# Shaping a nanobody against a Brevibacillus DUF1292 protein

A leucine ends the chain of this DUF1292 domain-containing protein from Brevibacillus. It belongs to a site that also includes a hydrophobic strand and acidic side chains on nearby helices and loops. The binder is a 120-residue nanobody (VHH). All structures and binding changes described here are computational predictions, not experimental observations.

Target sequence: MKFYELHDPYYALIKAPDKNEAIKVYTEHVADDDGTLHEEIREVDRDYALVSFSKGSTEDNEKVPIKEILDDFTKDGSAVLLISRELL

Starting nanobody: EVQLVESGGGLVQAGGSLRLSCAASGFRSIMILDTWYRQAPGKEREWVAAINFIRRLTYADSVKGRFTISRDNSKNTVYLQMNSLKPEDTAVYYCNVESRSAAEGRYDYWGQGTQVTVSS

The predicted pose of the binder on its target:
């Protein structure tokens, strides 16, 4: 499983097997493809994704157990891990 | 079809505990906010507790320290652990899920409610 970031029009961190699936997940849950997503999507390292996910998931709640974060991060299948706070 | 099913309500003596569950099924969009509400007979619906996509927790002052909201993402289920129950906690408890998709924006879904009765 690989990890991807997109910043425009909204930020998202996505877990997916490849770029095409990541764009599909983004356009399903976050925002339509304006024709630029394939050029703007960036694969990120697993370590970077895990740290980003942990910080974003605990910013307002320090008591979230590390095991819960790891279980969500390692869960099978494609997923949106983080999404722009504007959409929350 | 999206469905929310509350369970875990019942009759309990004051000082007791209950755990409510809100099981979600049929979702094809991400759940951005899970909220418990309650409504006692003759009263307006009252917000109780919420957990959002990034696990921010919020509680009404009347339940803070006694109730705990949590989520198990592997089961698509939100829980409300209710401790030190009081007669004034008697109400129908409702689960609300706000979800998001790119095509449809934000939607609310409501469960049917589960009755909690706290006897003195």
């Amino acid at each position: 499983m690989k990890f991807y970031e997109l910043h425009d029009p909204y930020y998202a961190l996505i877990k997916a097997p490849d770029k095409n699936e990541a764009i599909k997940v983004y356009t399903e849950h976050v925002a339509d493809d304006d024709g630029t997503l394939h050029e703007e999507i960036r694969e990120v390292d697993r370590d970077y994704a895990l740290v980003s996910f942990s910080k974003g998931s605990t910013e307002d709640n320090e008591k979230v157990p590390i095991k819960e974060i790891l279980d969500d991060f390692t869960k099978d299948g494609s997923a949106v891990l983080l999404i722009s706070r504007e959409l929350l | 079809e999206v469905q929310l099913v509350e369970s875990g309500g019942g009759l309990v003596q004051a000082g007791g505990s209950l755990r409510l569950s809100c099981a979600a099924s049929g979702f094809r969009s991400i759940m951005i906010l899970d909220t418990w509400y309650r409504q006692a007979p003759g009263k307006e619906r009252e917000w109780v507790a919420a957990i959002n996509f990034i696990r921010r927790l919020t509680y009404a002052d009347s339940v803070k320290g006694r109730f705990t909201i949590s989520r198990d993402n592997s089961k698509n289920t939100v829980y409300l652990q209710m401790n030190s129950l009081k007669p004034e906690d008697t109400a129908v408890y409702y689960c609300n899920v706000e979800s998001r998709s790119a095509a449809e924006g934000r939607y609310d879904y409501w469960g049917q409610g589960t009755q909690v009765t706290v006897s003195s």

Numbering is sequential along each chain, with no antibody scheme applied. At the start, the binder's CDR2 reaches the target's V80–I83 strand, terminal L88 and acidic D60, E68 and D72. CDR1 meets target H29 and L88, while CDR3 meets E28, V30, A31 and L87. Each variant is built on the current lead, initially the starting nanobody, and compared with it.

## F53G

What happens when F53 in CDR2 becomes glycine?

Prediction: The variant ranks far lower. The binder's phenylalanine lies against target V80, L81, L82, I83 and L88, and with glycine the complex cannot be modelled reliably. Removing the ring probably leaves this hydrophobic surface without a partner.

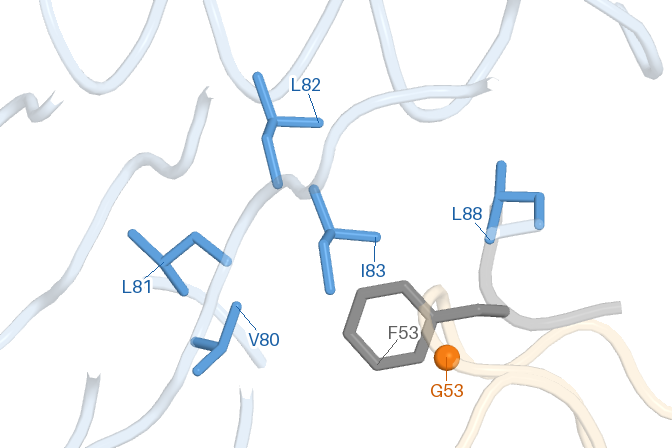
F53G is shown with the old side chain in gray, the new residue in orange, and target V80, L81, L82, I83 and L88 in blue. Each close-up shows one of several predicted models, with close polar atoms joined by dashes; the description keeps to bonds found in a majority of the models.

## S101R

How does arginine fare in place of S101 in CDR3?

Prediction: It is predicted to bind worse. The serine only grazes target E28 and H29. Arginine could in principle pair with the glutamate, but the variant has no dependable binding arrangement. The longer side chain may be hard to accommodate here.

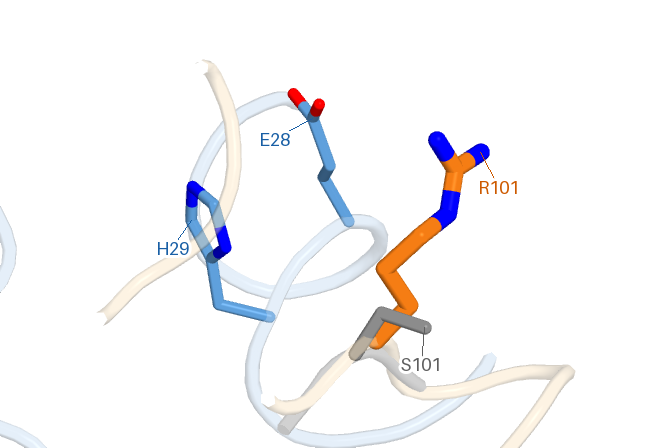
S101R is shown with target E28 and H29.

## R56Q

What is the effect of glutamine at R56 in CDR2?

Prediction: This replacement ranks lower. The arginine forms a salt bridge with target D60, although it also sits near the like charge of target R85. Glutamine still touches D60 but gives up both charge interactions, suggesting that the attraction outweighs the repulsion.

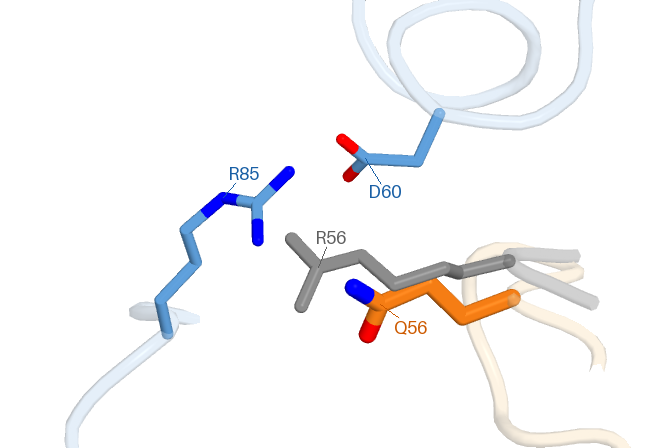
R56Q is shown with target D60 and R85.

## R28V/R55G/R56L

What if R28 in CDR1 and R55 and R56 in CDR2 become valine, glycine and leucine?

Prediction: The variant is predicted to bind far worse, and its placement is uncertain. Binder R28 only brushes target E28 and H29, but R55 forms salt bridges with E68 and D72, and R56 with D60. Losing that charge pairing is a plausible cause, though the replacements' effects cannot be separated.

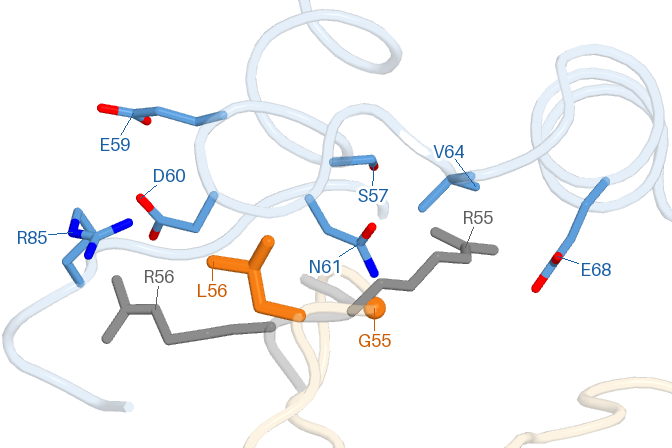
R55G and R56L are shown with the variant superimposed on the earlier design's pose, near target S57, E59, D60, N61, V64, E68 and R85.

## L57S

How does the binder respond to serine at L57 in CDR2?

Prediction: It ranks far lower, with no reliable model of the complex. The leucine rests against target N61, a modest contact that does not by itself explain so large a drop. Leucine may also help support the shape of CDR2.

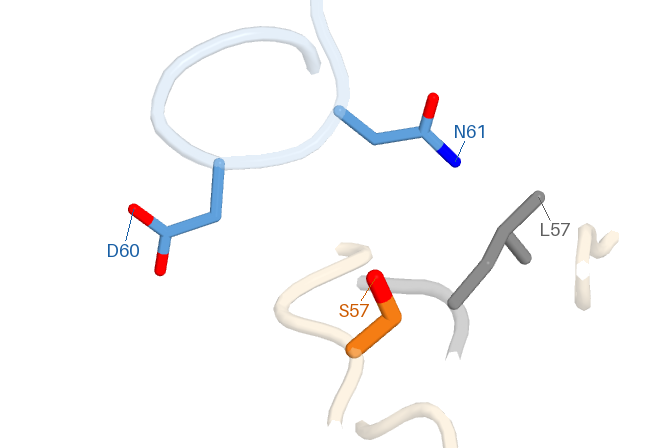
L57S is shown with target D60 and N61.

## F53W

What does tryptophan do in place of F53?

Prediction: Binding is predicted to be far worse. The phenylalanine's fit against the target strand and L88 gives way to an uncertain arrangement. Since glycine also ranks far lower, this spot appears to need a ring of limited size.

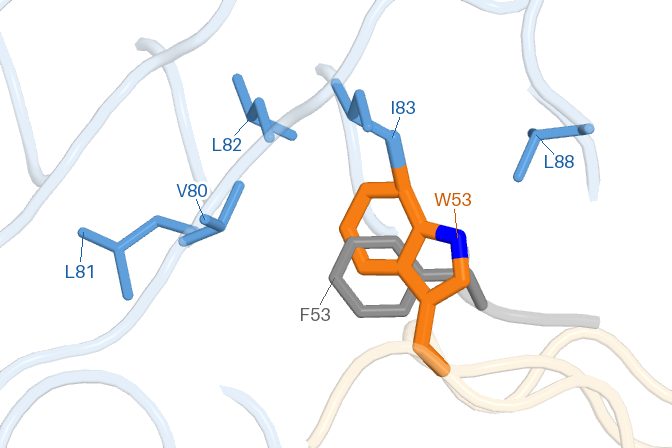
F53W is shown with target V80, L81, L82, I83 and L88.

## I32S/L57F/R106K

What follows from replacing I32 in CDR1, L57 in CDR2 and R106 in CDR3 together?

Prediction: The combination ranks far lower and cannot be placed with confidence. In the current lead, I32 contacts target L88, L57 contacts N61, and R106 skims L87 and L88. Serine offers less hydrophobic surface and phenylalanine needs more room, but no single replacement can be blamed.

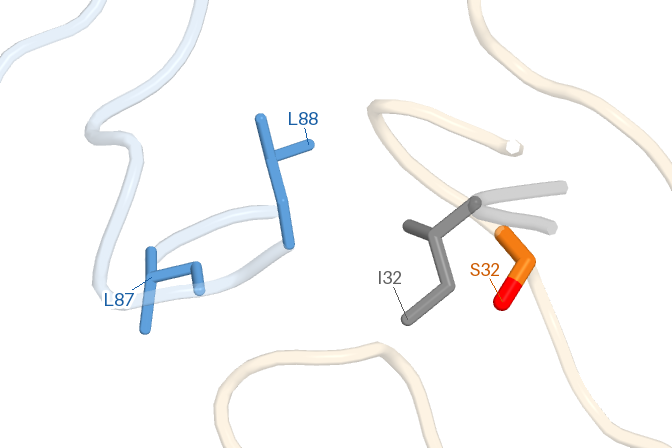
I32S is shown with target L87 and L88.

## I30Q

How does glutamine compare with I30 in CDR1?

Prediction: Glutamine ranks far lower. The isoleucine sits against target H29, whereas the variant has no well-defined position on the target. A polar amide may be a poor substitute for hydrocarbon beside the histidine ring.

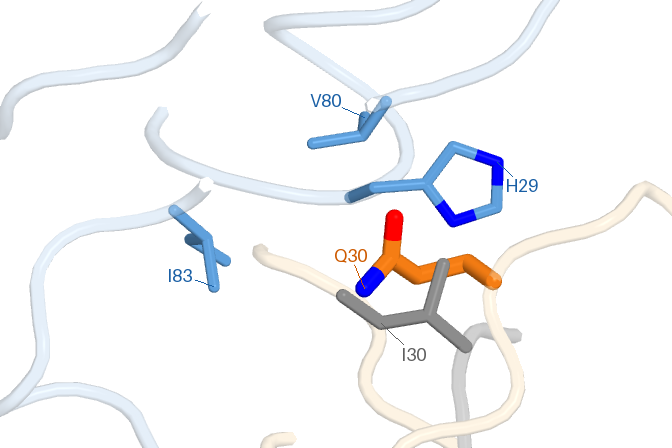
I30Q is shown with target H29, V80 and I83.

## I30L

And what about leucine at the same position?

Prediction: The variant is predicted to bind better. Leucine keeps the contact with target H29 and also reaches V80. It is as large as isoleucine but branches farther from the backbone, which probably lets it span helix and strand while staying nonpolar. I30L is carried forward into the current lead.

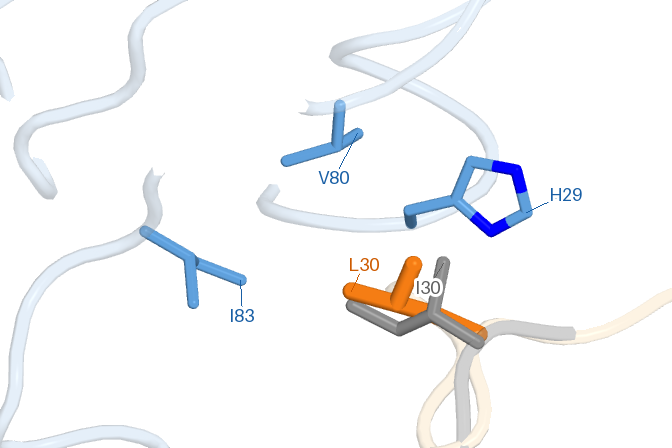
I30L is shown with target H29, V80 and I83.

## R28T/I32L/I54Y

What results from threonine at R28 and leucine at I32 in CDR1, with tyrosine at I54 in CDR2?

Prediction: This variant ranks higher. Binder position 28 stays peripheral, and L32 keeps the contact with target L88. At position 54, isoleucine meets target G56, S57 and L88. Tyrosine leaves S57, adds L82 and R85, and hydrogen-bonds to the backbone of I83.

Elsewhere, binder R106 gains a hydrogen bond to the backbone of target L87, F53 loses contact with L88, and R56 is no longer close to target R85. Tyrosine is an appealing explanation, but its contribution is not isolated. All three replacements join the current lead.

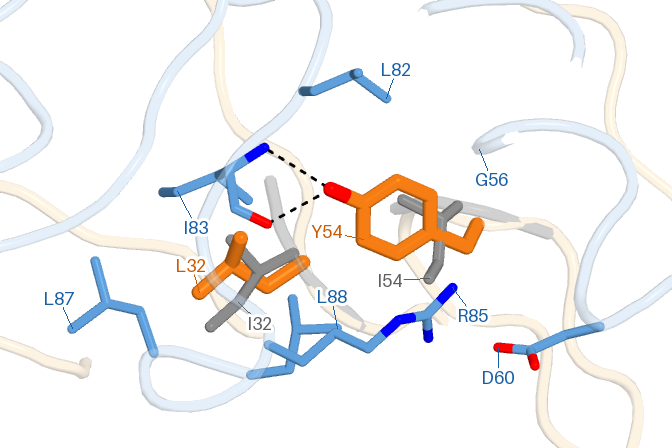
I54Y and I32L are shown with target G56, D60, L82, I83, R85, L87 and L88.

## R100F

How does phenylalanine perform at R100 in CDR3?

Prediction: The variant is predicted to bind worse. Arginine hydrogen-bonds to the backbone of target H29 and V30 and lies against L87. Phenylalanine touches the same residues without those bonds, so nonpolar contact seems insufficient to replace them.

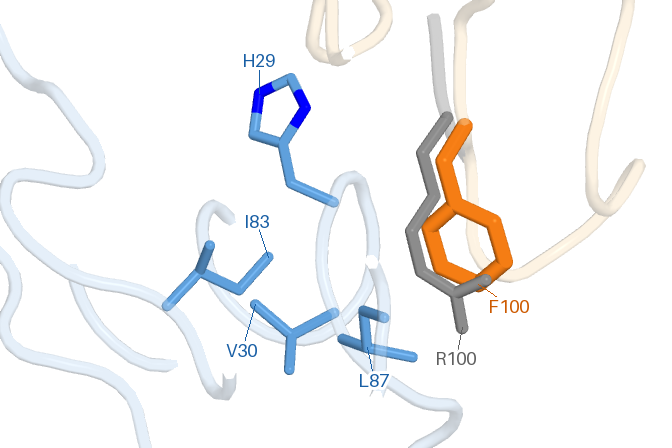
R100F is shown with target H29, V30, I83 and L87.

## T28V/Y54F/R55T

What happens with valine at T28 in CDR1, and phenylalanine at Y54 and threonine at R55 in CDR2?

Prediction: The result ranks lower. Binder V28 makes no lasting target contact. F54 keeps target G56, R85 and L88 and gains D60, but loses L82 and the hydrogen bond to I83. T55 retains the backbone hydrogen bond to N61 and the contact with V64, but not the salt bridges to E68 and D72. Either polar loss could contribute.

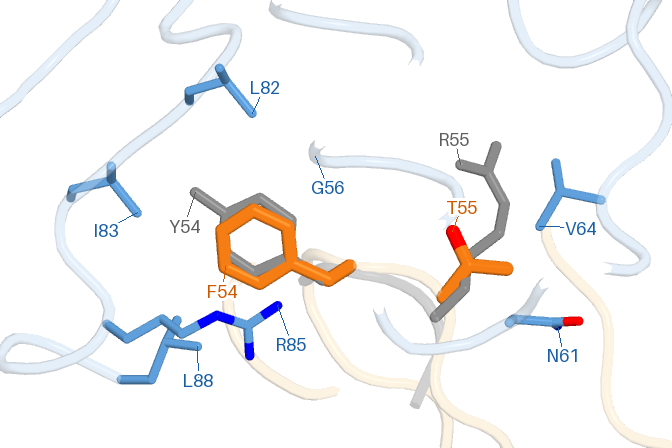
Y54F and R55T are shown with target G56, N61, V64, L82, I83, R85 and L88.

## S29D/L32S/S101R

What if S29 and L32 in CDR1 become aspartate and serine, while S101 in CDR3 becomes arginine?

Prediction: Far worse binding is predicted, and the arrangement is unresolved. In the current lead, both serines lightly touch target H29, S101 also grazes E28, and L32 contacts L88. S101R ranks lower alone in the starting design, and shrinking L32 may add to the cost, but the shares are unknown.

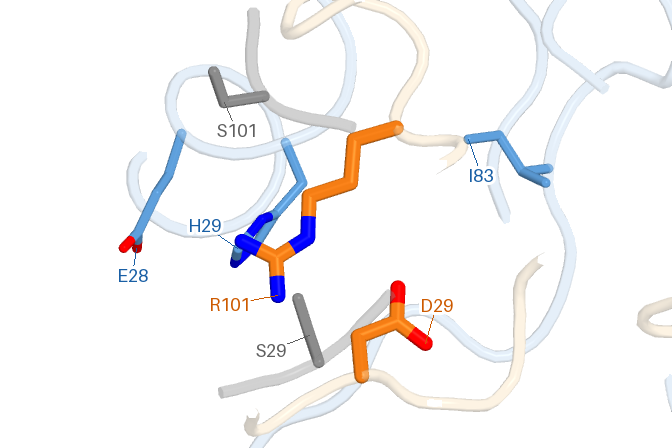
S101R and S29D are shown with the variant superimposed on the earlier design's pose, near target E28, H29 and I83.

## N52D/Y54F/S101T

How do aspartate at N52 and phenylalanine at Y54 in CDR2 combine with threonine at S101 in CDR3?

Prediction: Together they rank far lower. D52 loses asparagine's faint contact with target L88, while T101 stays marginal. F54 again loses L82 and the hydrogen bond to I83. Binder R106 loses its bond to the L87 backbone, although S29 gains a backbone hydrogen bond with V80.

Both variants containing Y54F rank lower, which is consistent with a useful tyrosine hydroxyl, but each has other replacements too.

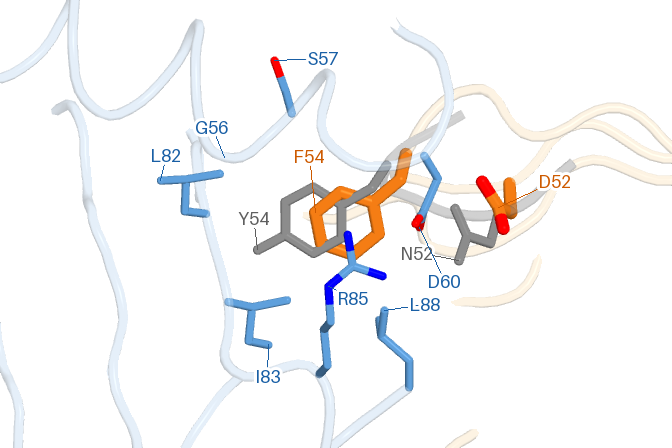
Y54F and N52D are shown with target G56, S57, D60, L82, I83, R85 and L88.

## L33E

What does glutamate do at L33 in CDR1?

Prediction: It ranks higher. Neither leucine nor glutamate makes a persistent contact with the target, so the contacts do not explain the gain. An indirect effect on the binder's loops is possible. L33E is kept in the current lead.

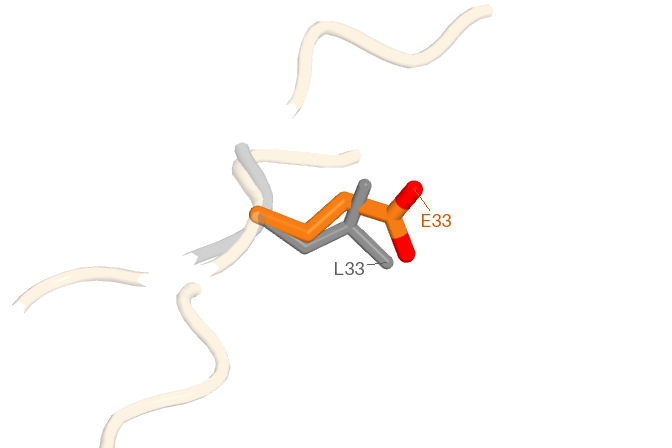
L33E is shown with no target residue close enough to be drawn.

## F53Y

What is the effect of tyrosine at F53?

Prediction: The variant is predicted to bind worse. In the current lead, phenylalanine contacts target L81 and I83. Tyrosine keeps I83, reaches L88 and hydrogen-bonds to the backbone of V80, but loses L81. The new bond apparently does not make up for the altered fit against the strand.

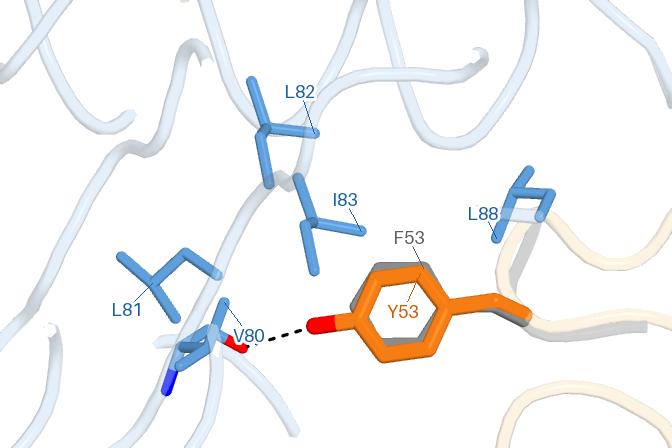
F53Y is shown with target V80, L81, L82, I83 and L88.

## The resulting design

The best design overall carries R28T/I30L/I32L/L33E/I54Y. It ranks far higher than the starting nanobody, and its interface is modelled with confidence.

Final nanobody: EVQLVESGGGLVQAGGSLRLSCAASGFTSLMLEDTWYRQAPGKEREWVAAINFYRRLTYADSVKGRFTISRDNSKNTVYLQMNSLKPEDTAVYYCNVESRSAAEGRYDYWGQGTQVTVSS

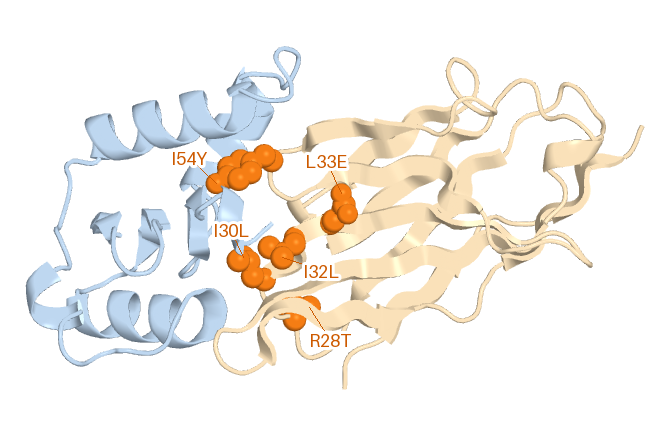
The whole final complex is shown with the target in pale blue, the binder in pale orange, and side chains that differ from the start as orange spheres.

## What this target wants from a binder

The predictions favor well-fitted hydrophobic side chains along the target's strand: phenylalanine at binder position 53 against L81 and I83, and leucine at 30 between H29 and V80. Tyrosine at 54 adds a hydrogen bond to the I83 backbone, though its support comes only from combined replacements.

Around this core, they favor arginines: binder R55 for target E68 and D72, R100 for the backbone of H29 and V30, and R56, which pairs with D60 in the starting design. The final interface also uses binder R106 at the backbone of target L87 and L88, A102 at E28 and A31, and framework N73 at D72 and K75. Glutamate is favored over leucine at binder position 33, for reasons that remain unclear.

In the binder, the predictions argue against shrinking or enlarging F53, glutamine at 30, serine at 57, arginine at 101, and uncharged substitutes for the CDR2 arginines or R100. Serine at 32 also merits caution, although it appears only in combinations.